# Side-chain changes in a nanobody against a putative Se/S carrier domain

The starting design is a 118-residue nanobody, modelled against a putative Se/S carrier protein-like domain-containing protein from Bacillota. The target sequence may represent just one domain.

Target: MTKRMDRTKQPQLIITFPTTTAAMAMEAACGAEWGRLIPIPREISGSCGLAWCAEPQWEDALLRVMEKNNIQYQEKRILLLY

Starting design: EVQLVESGGGLVQAGGSLRLSCAASGSIISEFSNRWYRQAPGKQRELVASIRRGGKTGYVDSVKGRFTISRDNAENTLYLQMNSLKPEDTAVYYCWDIEVGPSINTYWGQGTQVTVSS

A model of the two together, with the target as the first chain:
């Protein structure tokens, strides 16, 4: 997990979803260990107001768990966030 | 049930070599991603080497060119070849596996001690 002592922006993987149901399914599958739901940043498009925020190193695992749970996403992007 | 068992640690002179093994059961080592971590006394556990599905590898700068991570599908075993060992490589070495199904799960081995004498 990213250190919380650093107050500078860090690269974060942002995944957006077509529905709130998909966003909730992502949270149910991953829990708090693999990221968190955040309000969707302005820099990325998504149909619901929630996005998944995670460390970029976990992208492959996150995409795979989405496949295993049939969770669709709209976009993914690396953004600098707190 | 996933189990990881490390072996191959021991005492070695600086400049020497060791090959660590991590035998897996209940998981297929080559299916996703594997890592070696180490923890020296009084320090936090740190990533040493990684190998991903497709075989892409990564290393922490302090071991690049000296350590090689690999895996053997037939033996379901992860390896760490450690060459040109230095006293600062002294640590407990752990293998790590990630399983991705309906949820994401990780597994740690028990660790194997590596001691490099000057």
């Amino acid at each position: 997990m990213t250190k919380r002592m650093d107050r500078t922006k860090q690269p974060q993987l942002i995944i957006t979803f077509p529905t709130t149901t998909a966003a909730m399914a992502m949270e149910a599958a991953c829990g708090a260990e693999w990221g968190r739901l955040i309000p969707i940043p302005r820099e990325i498009s998504g149909s619901c107001g929630l996005a998944w925020c995670a460390e970029p190193q976990w992208e492959d695992a996150l995409l795979r768990v989405m496949e295993k749970n049939n969770i669709q996403y709209q976009e993914k992007r690396i953004l600098l966030l707190y | 049930e996933v189990q990881l068992v490390e072996s191959g640690g021991g005492l070695v002179q600086a400049g020497g070599s060791l090959r660590l093994s991590c035998a897996a059961s209940g998981s297929i080592i080559s299916e996703f991603s594997n890592r070696w971590y180490r923890q020296a006394p009084g320090k936090q556990r740190e990533l040493v080497a990684s190998i991903r599905r497709g075989g892409k590898t990564g290393y922490v700068d302090s071991v690049k060119g000296r350590f090689t991570i690999s895996r053997d599908n037939a033996e379901n075993t992860l390896y760490l070849q450690m060459n040109s060992l230095k006293p600062e490589d002294t640590a407990v070495y752990y293998c790590w596996d990630i399983e991705v199904g309906p949820s994401i799960n990780t597994y740690w081995g028990q660790g194997t001690q590596v001691t490099v004498s000057s």

Numbering is sequential along each chain and follows no antibody scheme. All structures and outcomes here are computed, and none reflects a measured affinity.

The binder sits across a target helix and the loops beside it. In CDR3, V100 lies against target A61, R64 and V65, I104 against W34, A61 and V65, and the backbone of P102 hydrogen-bonds to N69. Binder I98 and T106 also touch target W34, while W96 rests on W58. From CDR1, F32 meets target D60, A61 and R64, and R35 lies against W58 while hydrogen-bonding to Q57. In CDR2, R53 sits near the like-charged target R64.

## V100→F and P102→R

The binder with V100→F and P102→R should bind far less avidly than the running best, here the starting design. These CDR3 residues supply packing on target A61, R64 and V65 and a backbone bond to N69, and the candidate has no reliable placement. Phenylalanine may crowd the helix, or arginine may be repelled by target K68.

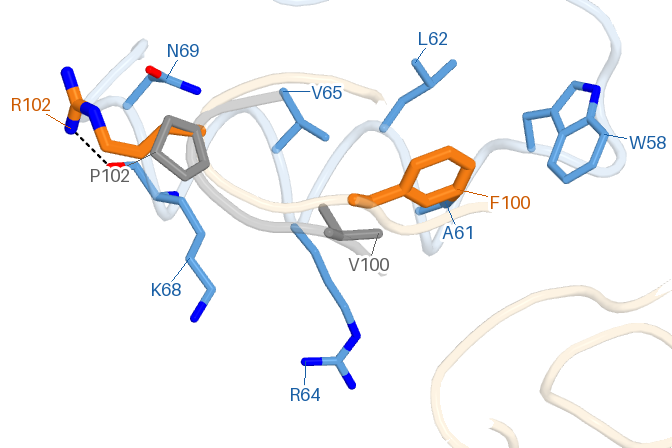
V100→F and P102→R beside target A61, R64, V65, K68 and N69, with old side chains gray, new ones orange and target residues blue. Dashes in these pictures mark polar contacts in a single prediction; the description keeps to bonds found in a majority of the models.

## W96→R

The predicted consequence of W96→R is greatly weakened binding. Binder W96 rests on target W58, and with arginine the model finds no dependable pose. Trading a broad aromatic ring for a flexible, charged chain probably removes an important nonpolar surface.

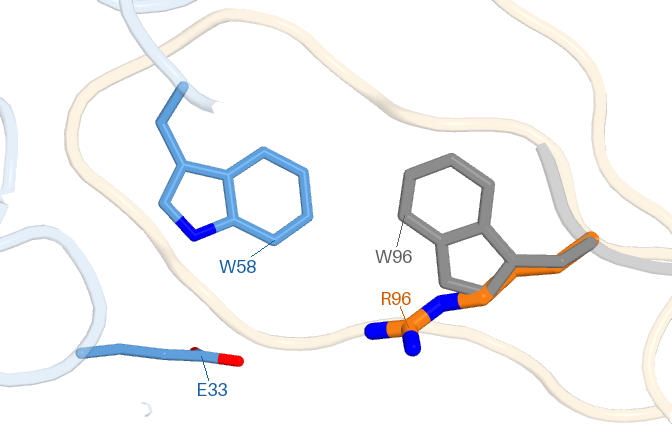
W96→R near target E33 and W58, overlaid on the earlier pose.

## F32→Y and I98→Y

For the candidate with F32→Y and I98→Y, predicted affinity falls sharply. Binder F32 lies on target D60, A61 and R64, and I98 on W34, but the new complex is too uncertain to read. The first change adds only a hydroxyl, so the bulky ring at 98 is the likelier difficulty, though this pair cannot establish that.

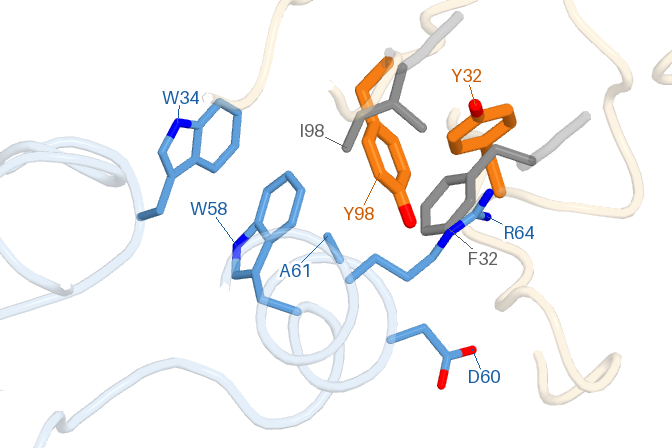
F32→Y and I98→Y with target W34, W58, D60, A61 and R64.

## R52→I and V100→I

In the model, R52→I with V100→I appears to compromise binding severely. Binder R52, in CDR2, has no stable target contact, whereas V100 sits directly on the helix. No convincing pose remains. The extra carbon at 100 may not fit, or R52 may matter indirectly.

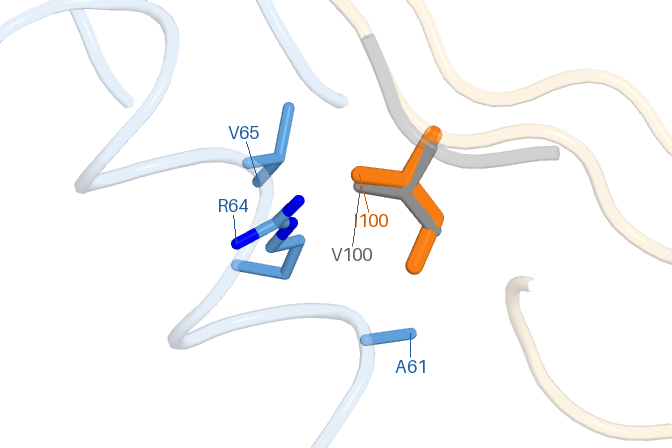
V100→I against target A61, R64 and V65, overlaid on the earlier pose.

## V100→G

The binder with V100→G should bind about as avidly as the running best, which stays in place. Glycine only grazes target A61, R64 and V65, and binder R35 and W96 lose their packing on W58. Polar contacts appear instead: binder S33 hydrogen-bonds to the backbone of target Q57, binder S50 also bonds to Q57, and R35 forms a salt bridge with target E55. These may offset the lost packing.

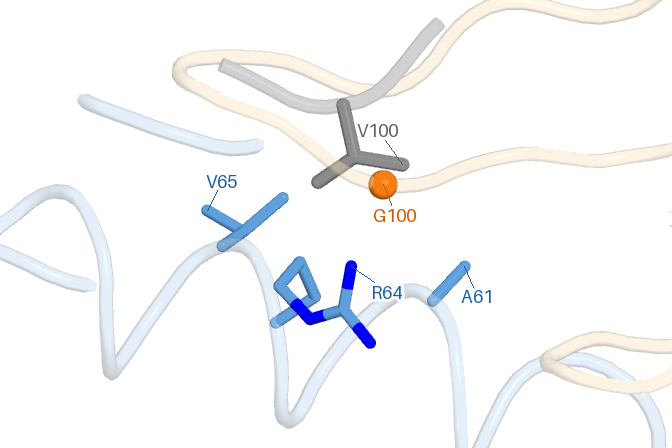
V100→G beside target A61, R64 and V65.

## I104→L

The expected consequence of I104→L is much weaker binding. Binder I104 fits between target W34, A61 and V65, and leucine leaves the binder without a trustworthy placement. The two side chains match in size and are both hydrophobic, so the site seems to depend on where the chain branches.

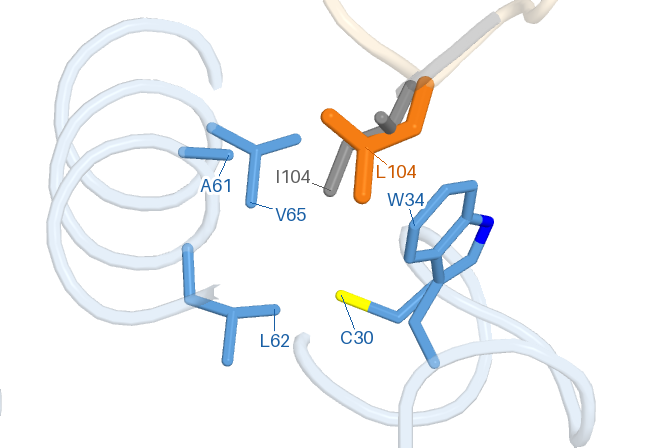
I104→L among target C30, W34, A61, L62 and V65.

## P102→L

For the P102→L candidate, predicted affinity rises, and it becomes the running best. Leucine keeps the backbone hydrogen bond to target N69 and adds packing against K68. Lysine has a long hydrocarbon stem beneath its charge, which plausibly suits a nonpolar side chain that reaches farther than proline.

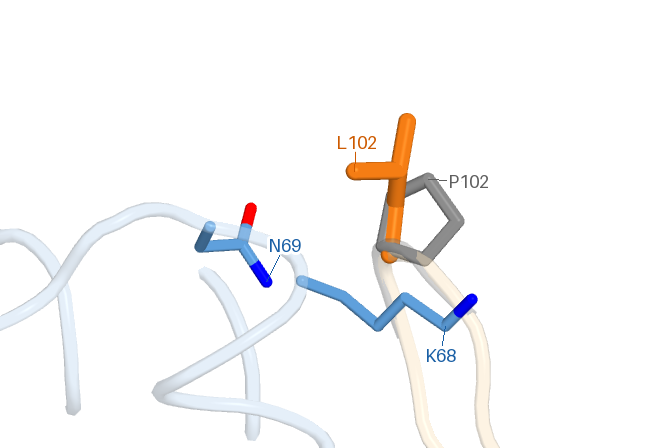
P102→L next to target K68 and N69.

## S103→R and I104→T

S103→R with I104→T appears to compromise modelled binding heavily. Binder S103 only brushes target A29 and V65, while I104 fills the neighboring hydrophobic site, and the candidate has no credible pose. Threonine keeps isoleucine's branching but is smaller and polar, which may leave that site poorly filled. The bulk of arginine could also contribute.

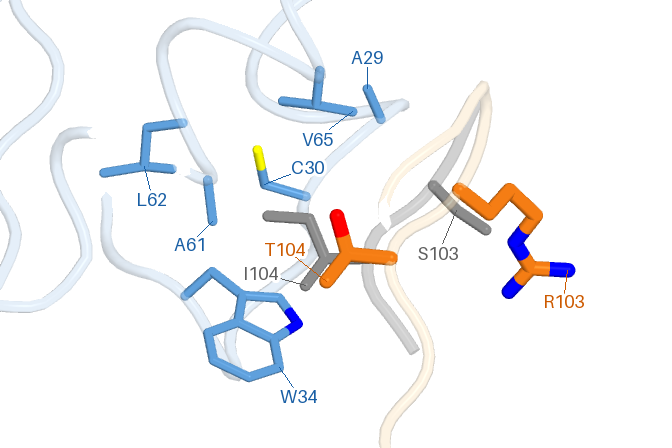
S103→R and I104→T near target A29, W34, A61 and V65, overlaid on the earlier pose.

## S33→D and T106→S

The binder with S33→D and T106→S should bind more avidly than the running best, and both changes carry forward. Serine at 106 still touches target W34. Position 33, in CDR1, goes from having no stable contact to placing a negative charge near target D60, which would ordinarily be unfavorable.

The neighbors also shift. Binder R53 gains a salt bridge with target D60 and packs against R64, binder E31 trades its salt bridge with R64 for a backbone hydrogen bond, and F32 loses contact with D60 and A61. This rearrangement may explain the gain, but neither change can be credited alone.

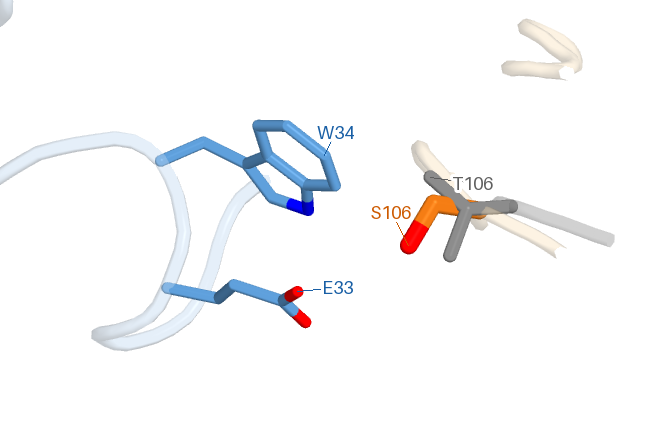
T106→S beside target E33 and W34.

## S103→N and I104→P

The computed consequence of S103→N with I104→P is a steep loss of binding. In the running best, S103 is marginal, but I104 contacts target W34, A61, L62 and V65 and makes a backbone hydrogen bond to W34. The candidate cannot be placed reliably. Proline lacks an amide hydrogen and restricts the backbone, so it could disturb both bond and packing, although asparagine's part is unknown.

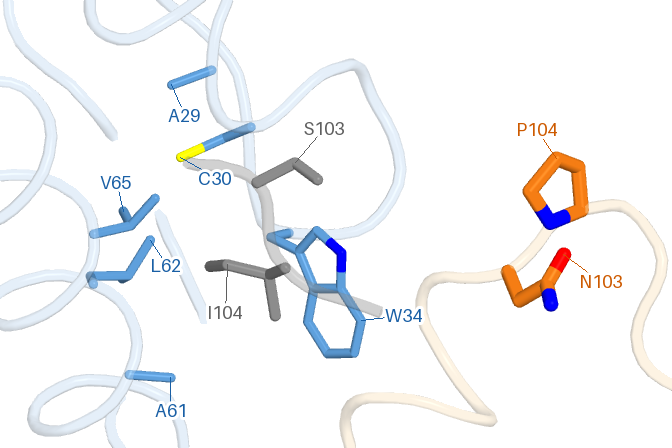
S103→N and I104→P near target A29, W34, L62 and V65, overlaid on the earlier pose.

## R35→N

For the R35→N candidate, predicted affinity drops far below that of the running best. Binder R35 hydrogen-bonds to target Q57 while lying along W58, and without it no clear pose emerges. Asparagine can form hydrogen bonds but is probably too short to do both jobs.

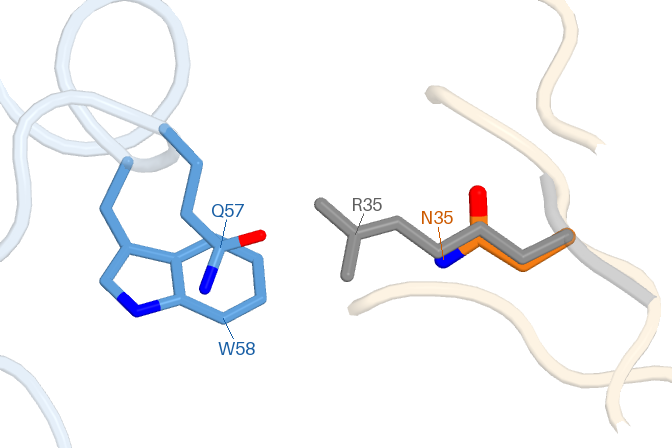
R35→N by target Q57 and W58, overlaid on the earlier pose.

## V100→D and S106→L

By prediction, V100→D with S106→L badly compromises binding. Binder V100 contacts the helix and S106 touches target W34, and the new pose is unresolved. Aspartate would bring a charge against nonpolar target A61 and V65, a cost that nearby R64 may not repay. Leucine could separately crowd W34.

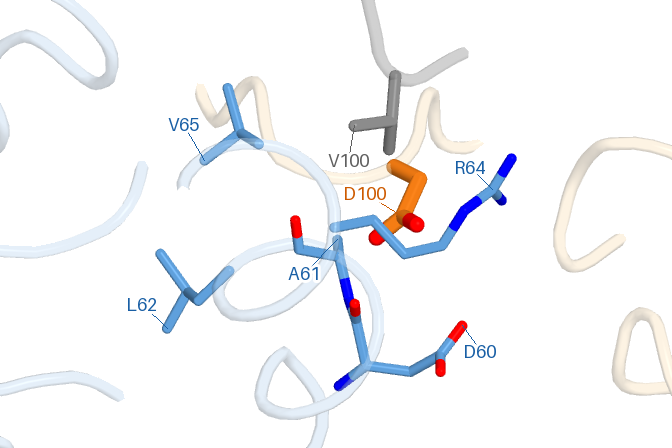
V100→D near target D60, A61, R64 and V65, overlaid on the earlier pose.

## F32→L and G101→I

The binder with F32→L and G101→I should bind much less avidly than the running best. Binder F32 now packs on target R64, while G101, in CDR3, skims V65, K68 and N69. The model settles on no firm arrangement. Losing the ring may matter, as may putting a branched residue where the loop could need glycine's flexibility.

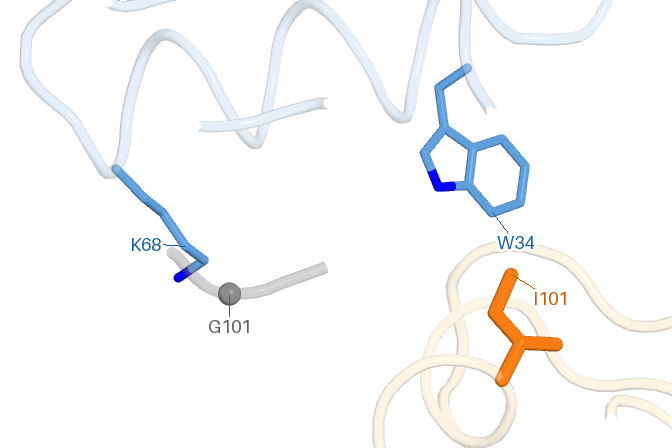
G101→I with target W34 and K68, overlaid on the earlier pose.

## R35→Y and L102→I

The predicted consequence of R35→Y with L102→I is greatly weakened binding. The changes affect the contacts with target Q57 and W58 on one side and K68 and N69 on the other, and no dependable pose survives. Tyrosine probably cannot reproduce arginine's flexible reach. Since replacing R35 alone has already been costly, little can be concluded about isoleucine at 102.

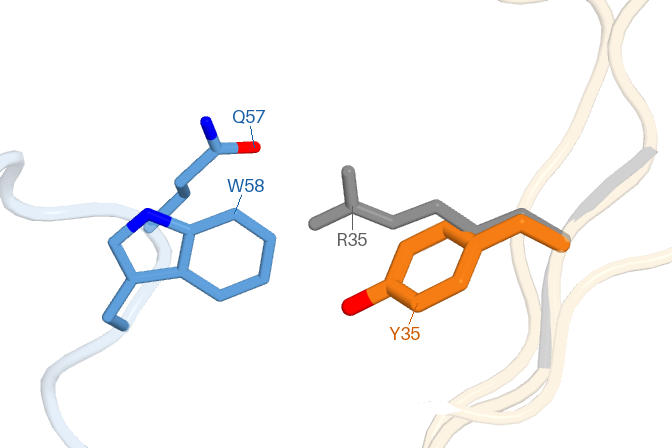
R35→Y by target Q57 and W58, overlaid on the earlier pose.

## D33→G and R53→S

For the candidate with D33→G and R53→S, predicted affinity stays roughly level, and neither change is kept. Glycine removes the like-charge pairing with target D60. Serine removes the one with target R64, gives up the packing there, and replaces the D60 salt bridge with a hydrogen bond.

Binder F32 regains target D60 and A61, and W96 picks up W34. Meanwhile, E31 loses its backbone bond to target R64 and I104 loses L62. The gains and losses seem to cancel.

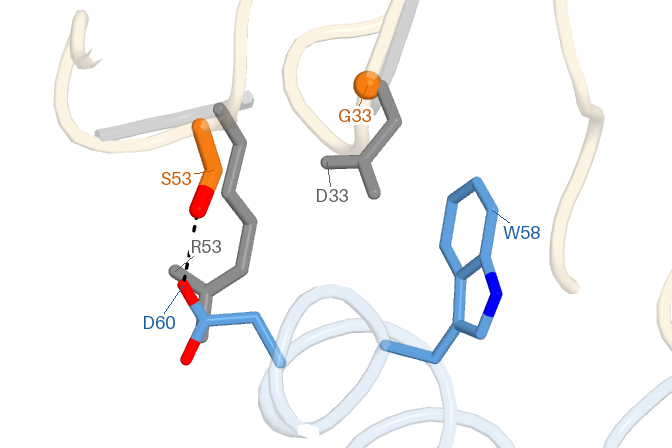
D33→G and R53→S near target W58 and D60, with the old binder overlaid on the new pose.

## F32→Y

In the model, F32→Y appears to be neutral, and it is not carried forward. Tyrosine packs on target R64 as phenylalanine does, with no new bond from its hydroxyl. This points toward I98→Y as the problem in the earlier pair, although the surrounding design has since changed.

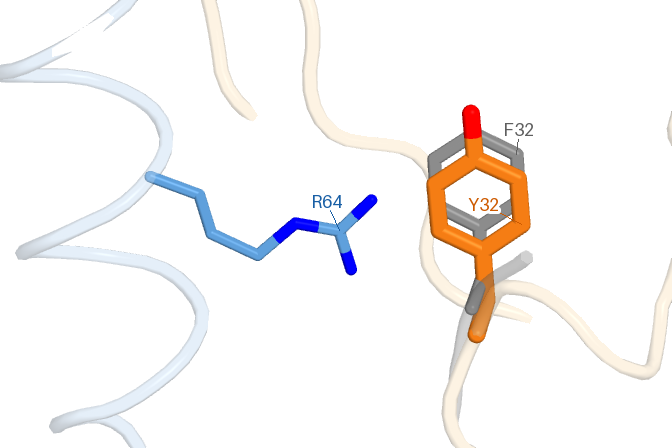
F32→Y against target R64.

## R35→V and G101→E

The binder with R35→V and G101→E should bind far less avidly than the running best. Valine cannot supply arginine's hydrogen bond to target Q57 and offers W58 less surface. Glutamate replaces a glycine that only skims the helix, and although it might pair with target K68, there is no reliable pose to show this. Losing R35 could suffice to explain the result.

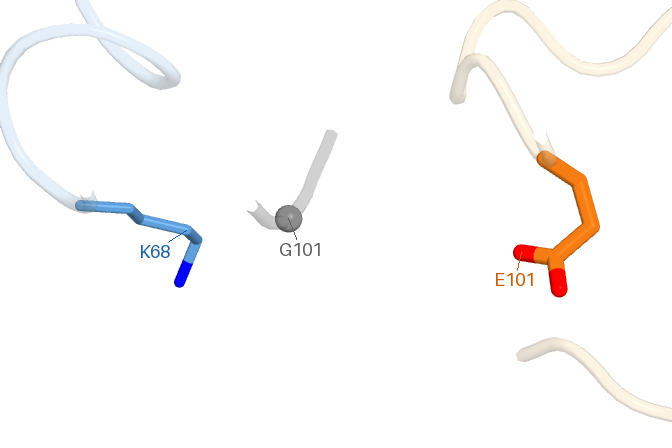
G101→E near target K68, overlaid on the earlier pose.

## S30→G and I98→L

The predicted consequence of S30→G with I98→L is strengthened binding, making this candidate the running best. Position 30, in CDR1, has no stable target contact before or after, and leucine at 98 touches target W34 and W58 just as isoleucine does. Binder F32 recovers target D60 and A61, while E31 loses its backbone bond to R64 and R53 its packing there.

Leucine may fit the tryptophans better, or glycine may let CDR1 relax. The contacts do not settle which.

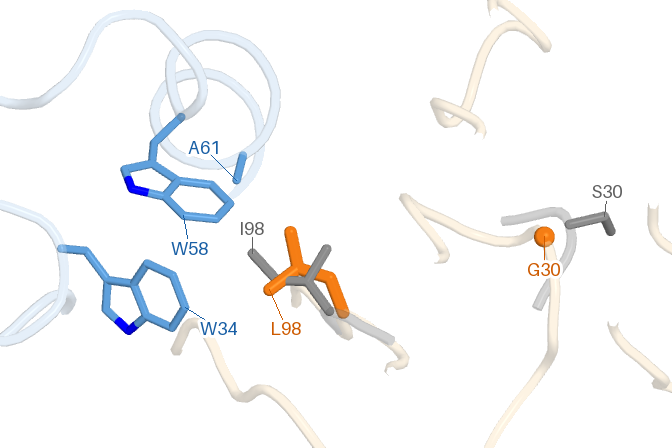
S30→G and I98→L with target W34, W58 and A61.

## L98→T and S106→P

For the candidate with L98→T and S106→P, predicted affinity falls steeply. Both binder positions touch target W34, with L98 also reaching W58, and the candidate has no secure placement. Small, polar threonine may cover the rings poorly, while proline may distort the end of CDR3.

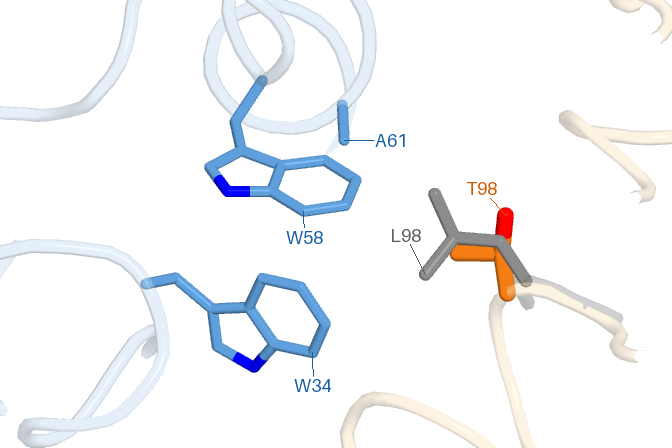
L98→T near target W34, W58 and A61, overlaid on the earlier pose.

## The final design and what the target favors

The best design overall carries S30→G, S33→D, I98→L, P102→L and T106→S. Its predicted binding is far stronger than that of the start, and its interface is modelled with confidence.

Final design: EVQLVESGGGLVQAGGSLRLSCAASGSIIGEFDNRWYRQAPGKQRELVASIRRGGKTGYVDSVKGRFTISRDNAENTLYLQMNSLKPEDTAVYYCWDLEVGLSINSYWGQGTQVTVSS

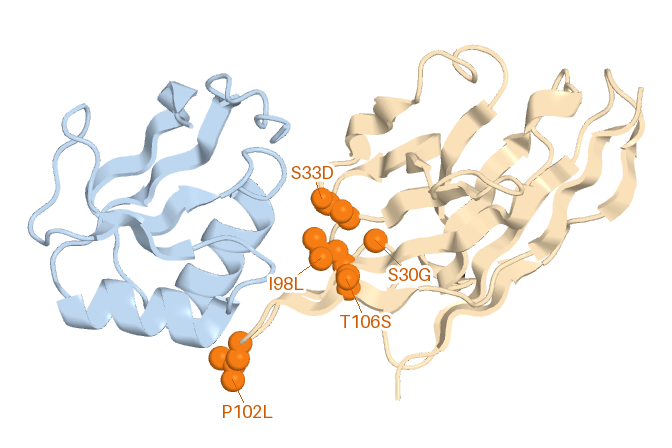
The final complex, with the target pale blue, the binder pale orange and side chains that differ from the start as orange spheres.

The predictions favor close-fitting nonpolar cover over target W34, W58 and the helix face around A61 and V65. The clearest requirements are binder W96 on target W58, R35 spanning Q57 and W58, and I104 between W34 and the helix, since a single replacement at each sharply weakens predicted binding. Leucine at 102 is the one improvement isolated by itself, reaching target K68 while keeping the backbone bond to N69.

Elsewhere, the predictions support an aromatic ring at binder 32, a medium-sized aliphatic residue at 98, valine or glycine at 100, and a small residue at 106. The polar edge at binder 33 and 53 seems more adaptable.

Avoid replacing R35, W96 or I104, even with a close relative such as leucine at 104. On weaker evidence from paired changes, the predictions also disfavor extra bulk or charge at 100, tyrosine or threonine at 98, replacing G101, and leucine or proline at 106.